Mutating a minibinder against a LytTR-type domain protein

The target is the HTH LytTR-type domain-containing protein from Chitinophaga caeni.

Target sequence: MVERAHVRTGATGTVPPTAHPDIVLITRHYYVVIENIAYFYRDGNNVFIRLITSEDYILNQSLDAIEPRLDKRYFSRVPRYMIANHDAINAYHPLKQGKLGLTLRPEYREPVYVSKPTARKFKQWFEV

Starting minibinder: MSAKKRFRAAMKEIVRLLNEGGDPKEIVLRVLKDYGFDDPDNIKVDVDPDGDIITVELAYKDEDDEDEDDVAYFRAQIMLIN

The predicted pose of the binder on its target:
């Protein structure tokens, strides 16, 4: 629901000056083209969307909730904390013990791995 | 501009108009027409039951293309992320 969205432009206009949560500023209607989402990721208690433009937005759904609503041809759970767009994965490379390292676009702040048990499924999905 | 580029530009304009408010199906069809996708029989717009995911699908054949058997299929989904 409504968590006030906000107009992030500089100070445009009719927004009430108070920052009280009940009245505030924030308008919430923000649409994105799903194909422009590079990946969804969990960080702490929040799930974020990262766009191909590197912009981040909070998603008010868990990865488990959003995953079944995504087209599995284009999105896959890679590590448990991330659902990645096929087009956001530049490359994968084999690592020791059957793991795969992923190169993402935009780059994620930490190395991203696919575990040994899921590596075959990942390759089949990515290489289609 | 190629059809693929026109489709992407149309999606960007659709998002802009959706963020200003309005009927999703009307906005999608109107913008697609403005960007050269003007056969509504080849366009499908679906809004999911929760109202937060819009699916746009279309088939396009460039009548001036000498490789005439090719029909391009475009699809995009737009999500309200609040």
């Amino acid at each position: 629901m409504v968590e006030r969205a906000h107009v992030r432009t500089g100070a445009t206009g009719t927004v009430p000056p108070t920052a009280h949560p009940d009245i505030v500023l924030i308008t919430r209607h923000y649409y994105v083209v799903i194909e422009n989402i590079a990946y969804f990721y969990r960080d702490g208690n929040n799930v974020f969307i990262r766009l191909i433009t590197s912009e981040d937005y909070i998603l008010n759904q868990s990865l488990d909730a959003i995953e079944p609503r995504l087209d599995k041809r284009y999105f896959s759970r890679v590590p448990r904390y991330m659902i990645a767009n096929h087009d956001a994965i530049n490359a994968y490379h084999p690592l020791k013990q059957g793991k795969l390292g992923l190169t993402l676009r935009p780059e994620y702040r930490e190395p991203v791995y696919v575990s040994k048990p899921t590596a075959r499924k990942f390759k089949q999905w990515f290489e289609v | 501009m190629s059809a693929k580029k026109r489709f992407r530009a149309a999606m960007k304009e659709i998002v802009r108009l959706l963020n200003e408010g309005g009927d999703p199906k009307e906005i999608v069809l109107r913008v697609l027409k403005d960007y050269g996708f003007d056969d509504p029989d080849n366009i499908k717009v679906d809004v999911d039951p929760d109202g937060d995911i819009i699916t746009v699908e279309l088939a396009y054949k460039d009548e001036d293309d000498e490789d005439e058997d090719d029909v391009a299929y475009f699809r995009a989904q737009i999500m309200l992320i609040n």

All structures and binding changes described here were computed with a prediction model, and none was measured in the lab.

The R75Y/A76V form of the binder was predicted to grip the target less tightly than the starting design. Both mutations sat in the binder's third strand, where R75 had formed a salt bridge with the target's D71, despite lying near its positively charged R73. Tyrosine barely reached either. V76 gained packing against the target's V33, but the pose shifted and the binder's Q77 lost a hydrogen bond to the target's E35. The new packing may not have repaid the polar losses.

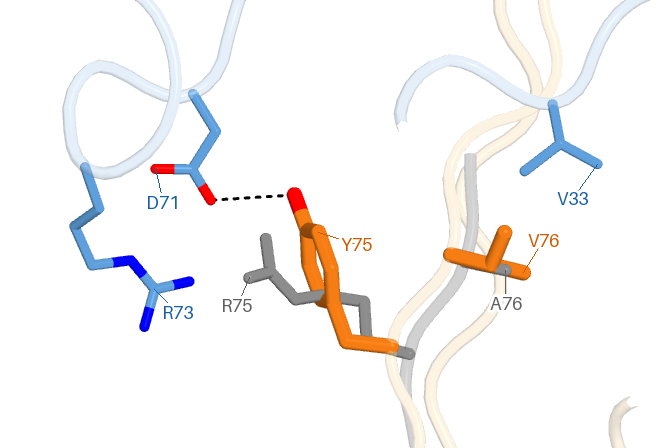
R75Y/A76V near target residues V33, D71 and R73, with the old binder overlaid on the new pose, old side chains in gray, new ones in orange and target residues in blue. Each close-up shows one of several predicted models, with close polar atoms joined by dashes; the text follows the consensus of the predictions, so the two can differ.

Versus the running best, still the starting design, the L18I/L80F variant was predicted to be a far weaker binder. L18, in the binder's first helix, had rested against the target's Y31, while L80, in the third strand, had packed on the target's H29, Y30 and Y31. The model could not place the variant confidently. Reshaping both leucines around the same tyrosine may have spoiled the fit.

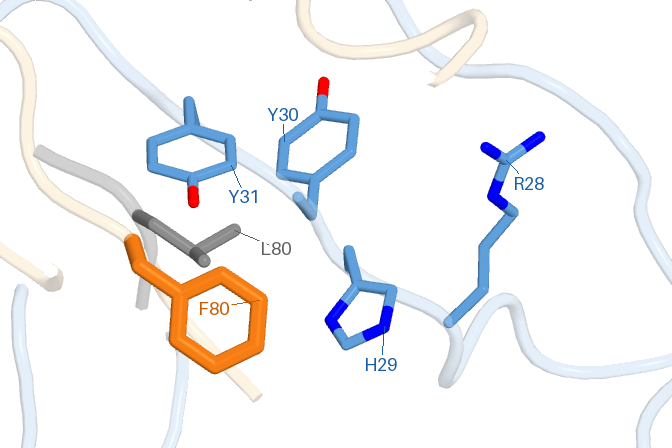
L80F beside target residues R28, H29, Y30 and Y31.

In this model, L18F/M79S appeared to leave the binder much worse at binding the target, again without a reliable pose. M79 had made a backbone hydrogen bond with the target's V32 and packed against its I34. Serine has the same backbone but little nonpolar surface, and phenylalanine may have crowded the target's Y31. Either could have been responsible.

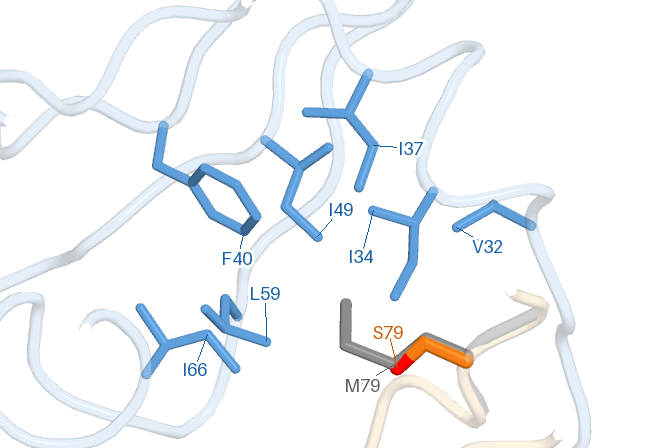
M79S, overlaid on the earlier design's pose, near target residues V32, I34, F40 and I66.

The predicted effect of I53F/L80G was weaker binding. In the binder's second strand, I53 had touched the target's R69, and phenylalanine extended that packing to I34 and I66. The binder's M79 also reached that I66. Glycine, however, gave up nearly all of L80's contact, and neighboring I81 came off the target's V32. These losses plausibly outweighed the gains.

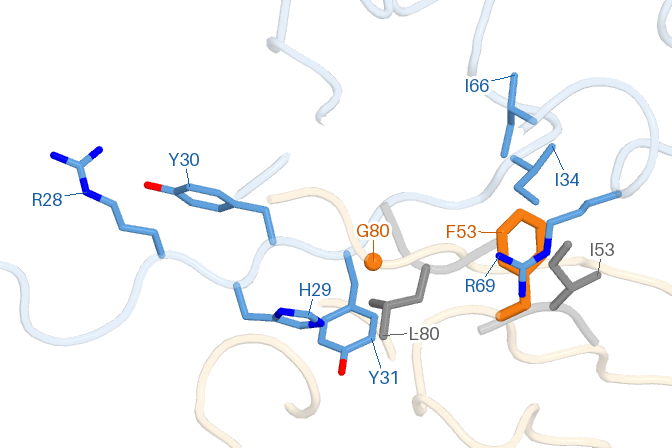
I53F/L80G with target residues H29, Y30, Y31, I34, I66 and R69.

L80V on its own appeared detrimental to predicted binding. Valine still packed on the target's H29 and Y31 but no longer on Y30. This suggested that a short side chain, branched close to the backbone, covered the ring-rich surface less well than leucine.

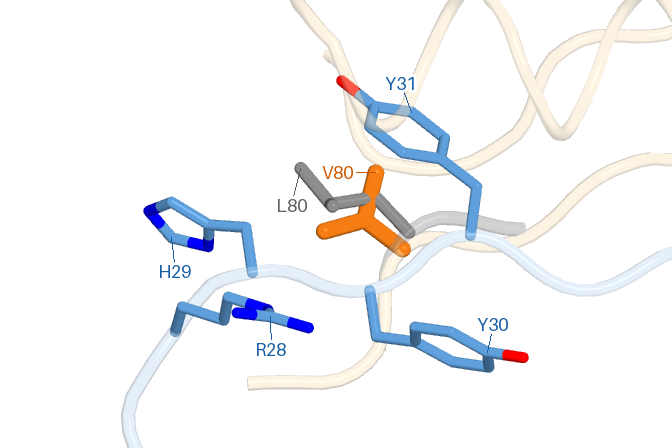
L80V next to target residues R28, H29, Y30 and Y31.

Given R75M/L80Y, the variant was expected to fall short of the running best. Y80 packed on the target's H29 and Y31 and added a hydrogen bond to H29, though it lost Y30. The binder's M79 picked up the target's F40. Uncharged M75 could not keep the salt bridge to the target's D71. Both replacements of R75 had now accompanied a predicted decline, which hinted that the bridge was useful, although neither was tested alone.

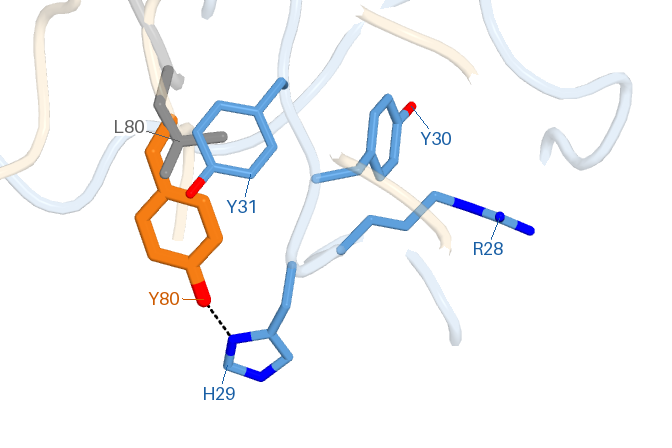
L80Y alongside target residues R28, H29, Y30 and Y31.

The M79L form of the binder was predicted to grip the target more tightly, and it became the running best. Leucine kept the backbone hydrogen bond to the target's V32 and the packing on I34, so the contacts did not explain the gain. Being less flexible than methionine, leucine may pay a smaller price to settle onto this hydrophobic surface.

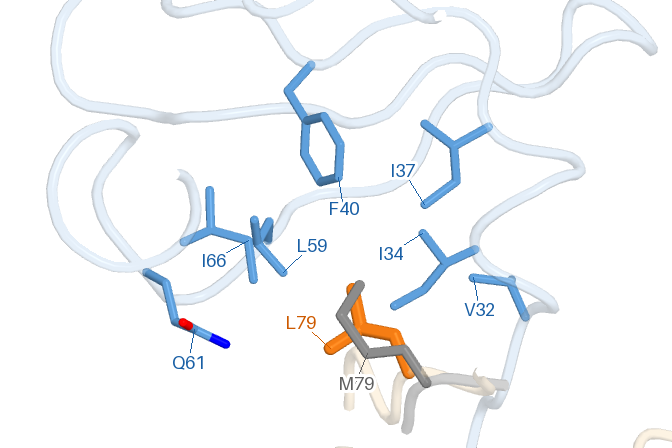
M79L among target residues V32, I34, I37, F40, L59 and I66.

Versus the running best, the K12E/N82Q variant was computed to be the stronger binder, and both mutations were carried forward with M79L. In the first helix, K12 had made no lasting contact, whereas glutamate accepted a hydrogen bond from the target's N36. At the binder's C terminus, N82 had only grazed the target's R28, H29 and Y30. Q82 packed on H29 and made a backbone hydrogen bond with the target's N60, while the binder's I81 lost its packing on Y30. Either mutation could have supplied the gain.

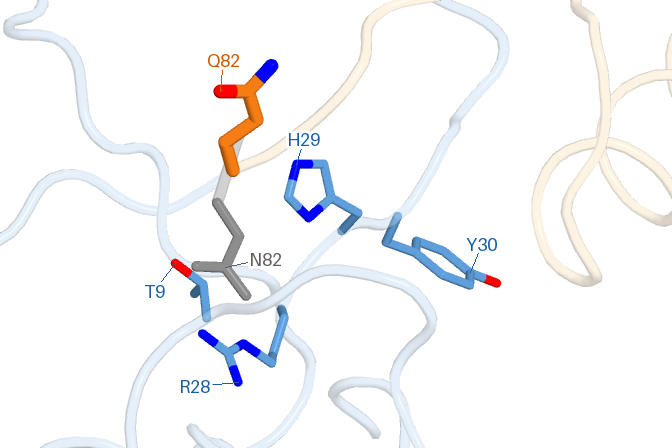
N82Q near target residues T9, R28, H29 and Y30.

In this model, E12K/Q77I appeared to leave the binder far worse at binding, with no trustworthy pose. Restoring lysine removed the carboxylate that had bonded to the target's N36. Q77 had packed on the target's I34 and made backbone hydrogen bonds with I34 and E35. Because earlier designs had docked with K12, suspicion fell more on isoleucine, whose branched, nonpolar side chain may suit this partly polar spot poorly.

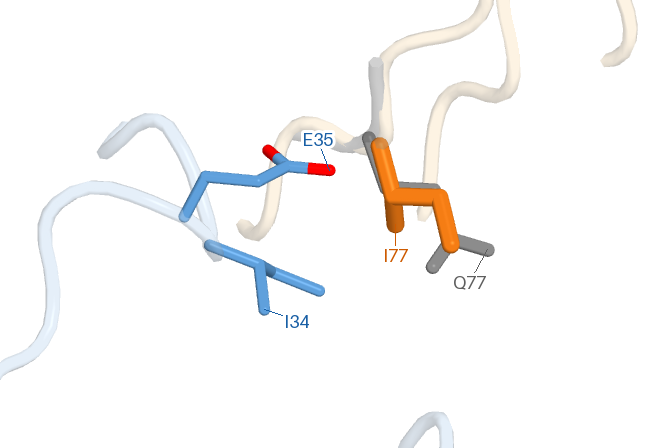
Q77I, overlaid on the earlier design's pose, beside target residues I34 and E35.

The computed effect of D52T/I81D was much weaker binding, and the docking was again uncertain. D52, in a binder loop, had formed a salt bridge with the target's R69 and a hydrogen bond with Q61. I81 had bonded to the backbone of the target's Y30 and nestled against V32, I49 and Y57. Threonine removed a complementary charge, while aspartate put a charge where a hydrophobic side chain had fitted. Both were plausible liabilities.

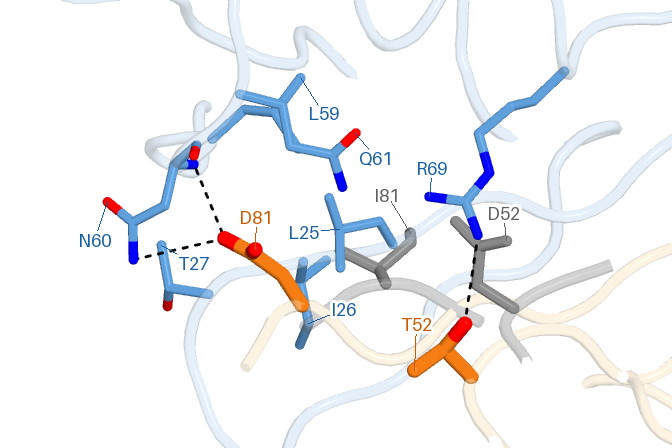
D52T/I81D with target residues L25, I26, T27, L59, N60, Q61 and R69.

E12H/L79M appeared highly detrimental to predicted binding. Histidine lost the hydrogen bond to the target's N36 and found no stable replacement, and the binder's D52 lost its bond to the target's Q61. Methionine kept leucine's contacts and added the target's F40, while the binder's I78 gained V33 on the target. Extra packing was evidently not enough, in keeping with the earlier preference for leucine at 79.

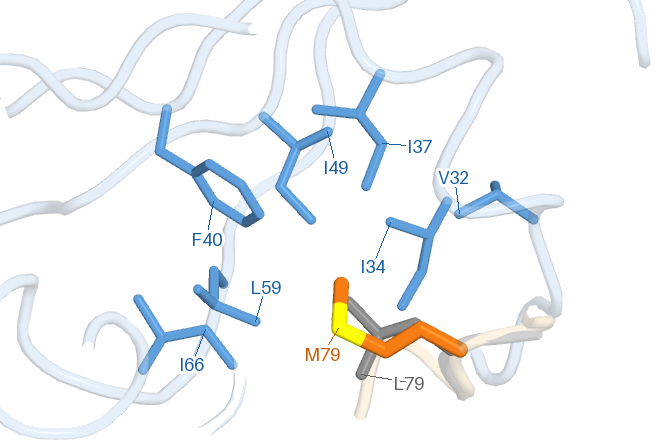
L79M among target residues V32, I34, F40, I49, L59 and I66.

Given D50A/L80K, the variant was expected to roughly equal the running best, and it was not kept. Alanine removed a salt bridge that the binder's loop residue D50 had been making with the target's R69. K80 packed on the target's H29 and Y31 and hydrogen bonded to H29. Packing on the target's Y30 passed from binder position 80 to I81, and Q82 lost its bond to the target's N60. Lysine's long carbon chain may have stood in for leucine, though opposing effects of the two mutations could also have canceled.

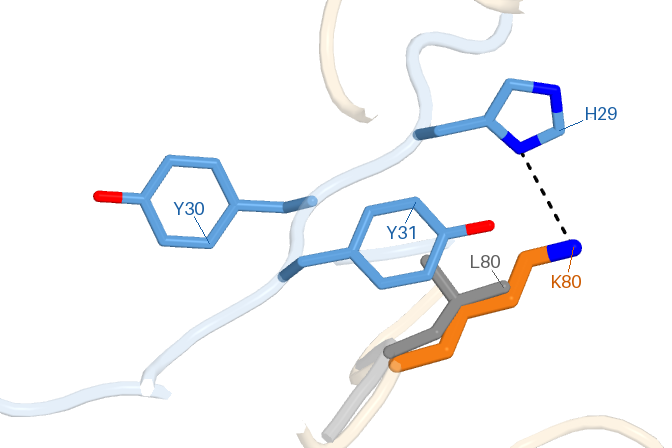
L80K against target residues H29, Y30 and Y31.

The A76I/I78L form of the binder was predicted to hold the target less tightly. A76 had only brushed the target's E35, and I78 had packed on its Y31. Both new side chains settled on the target's V33 instead. The binder's I81 regained Y30, but its E12 and Q82 lost their hydrogen bonds and its N19 stopped packing on Y31. Added bulk at 76 may have nudged the strand and helix out of position.

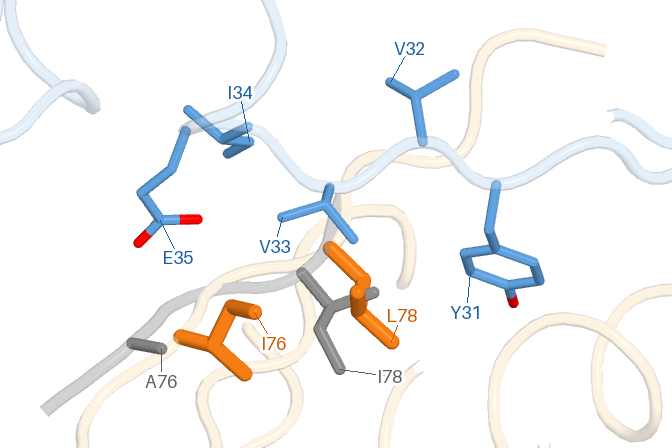
A76I/I78L near target residues Y31, V32, V33, I34 and E35.

Versus the running best, the I78F/Q82E variant was expected to be a much weaker binder. Phenylalanine also traded the target's Y31 for V33. E82 lost glutamine's packing on the target's H29 and the backbone bond to N60, and it formed no salt bridge with nearby R28. The binder's I81 regained the target's Y30, but Q77 lost its bond to E35. Both replacements of I78 had left Y31, suggesting that isoleucine's shape mattered, though neither was isolated.

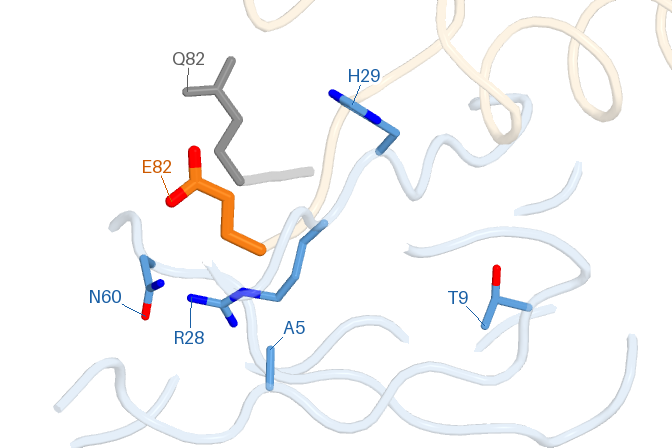
Q82E near target residues R28, H29 and N60.

In this model, D48E/A76G appeared to leave the binder better at binding the target, and this variant became the running best. Glutamate preserved the loop's salt bridge with the target's R69, and glycine, like alanine, scarcely touched the target's E35. The contacts thus offered no explanation. A longer acid might reach the arginine more comfortably, or glycine might let the strand relax.

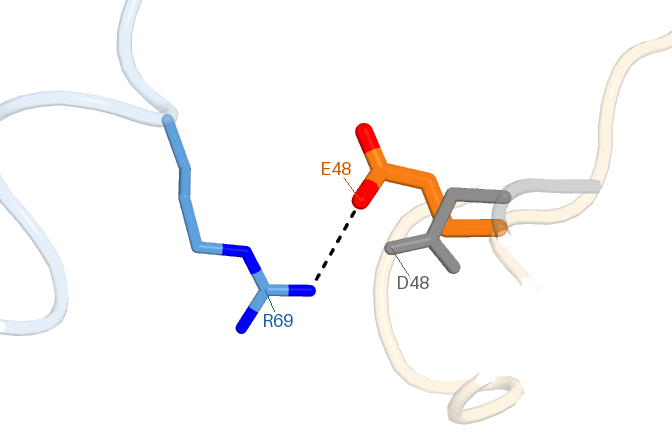
D48E beside the target's R69.

The predicted effect of L79H/I81V was far weaker binding, and no dependable pose emerged. Histidine put a polar ring where leucine had met the target's I34, while valine shortened the side chain that had reached V32, I49 and Y57. Together they may have undermined the hydrophobic packing that supported the strand's backbone bonds.

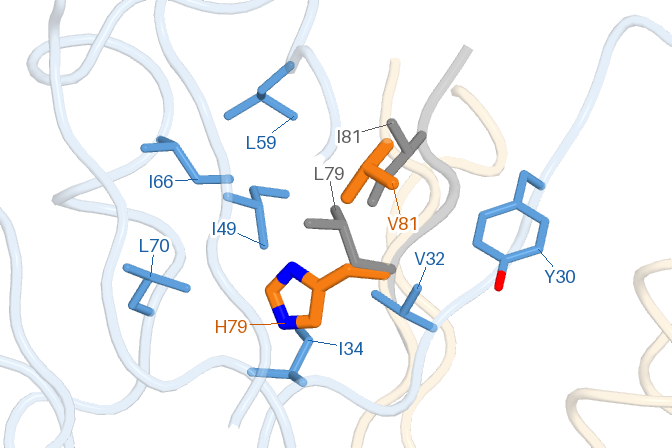
L79H/I81V, overlaid on the earlier design's pose, near target residues Y30, V32, I34, I49 and L59.

The best design overall carried K12E/D48E/A76G/M79L/N82Q. It was predicted to bind far better than the starting design, with a confidently modeled interface.

Final sequence: MSAKKRFRAAMEEIVRLLNEGGDPKEIVLRVLKDYGFDDPDNIKVDVEPDGDIITVELAYKDEDDEDEDDVAYFRGQILLIQ

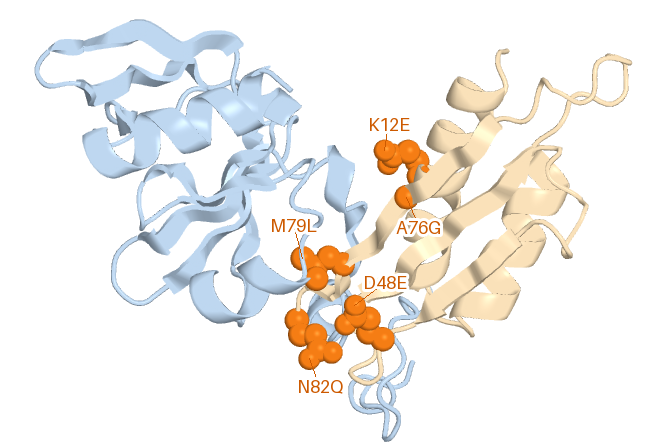
The final complex, with the target in pale blue, the binder in pale orange and side chains that differ from the start as orange spheres.

For this target, the predictions favor a binder strand that pairs with the target's Y30, V32 and I34 through the backbones of I81, L79 and Q77. They favor leucine at 79, the only gain traced to a single mutation, along with isoleucine at 81 and glutamine at 77. Position 80 suits leucine, or perhaps lysine, over the target's H29 and Y31. That tyrosine is also covered by the binder's V15, L18, N19, I54 and I78.

Around this core, the model favors acids at binder positions 48 and 52 facing the target's R69, arginine at 75 facing D71, glutamate at 12 reaching N36, and glutamine at 82 beside N60. It argues against bulk at 76, short side chains at 80, polar or smaller residues at 79 and 81, and reshaping L18 or I78. Most of these preferences rest on paired mutations, so they are firmer for the combinations than for any one residue.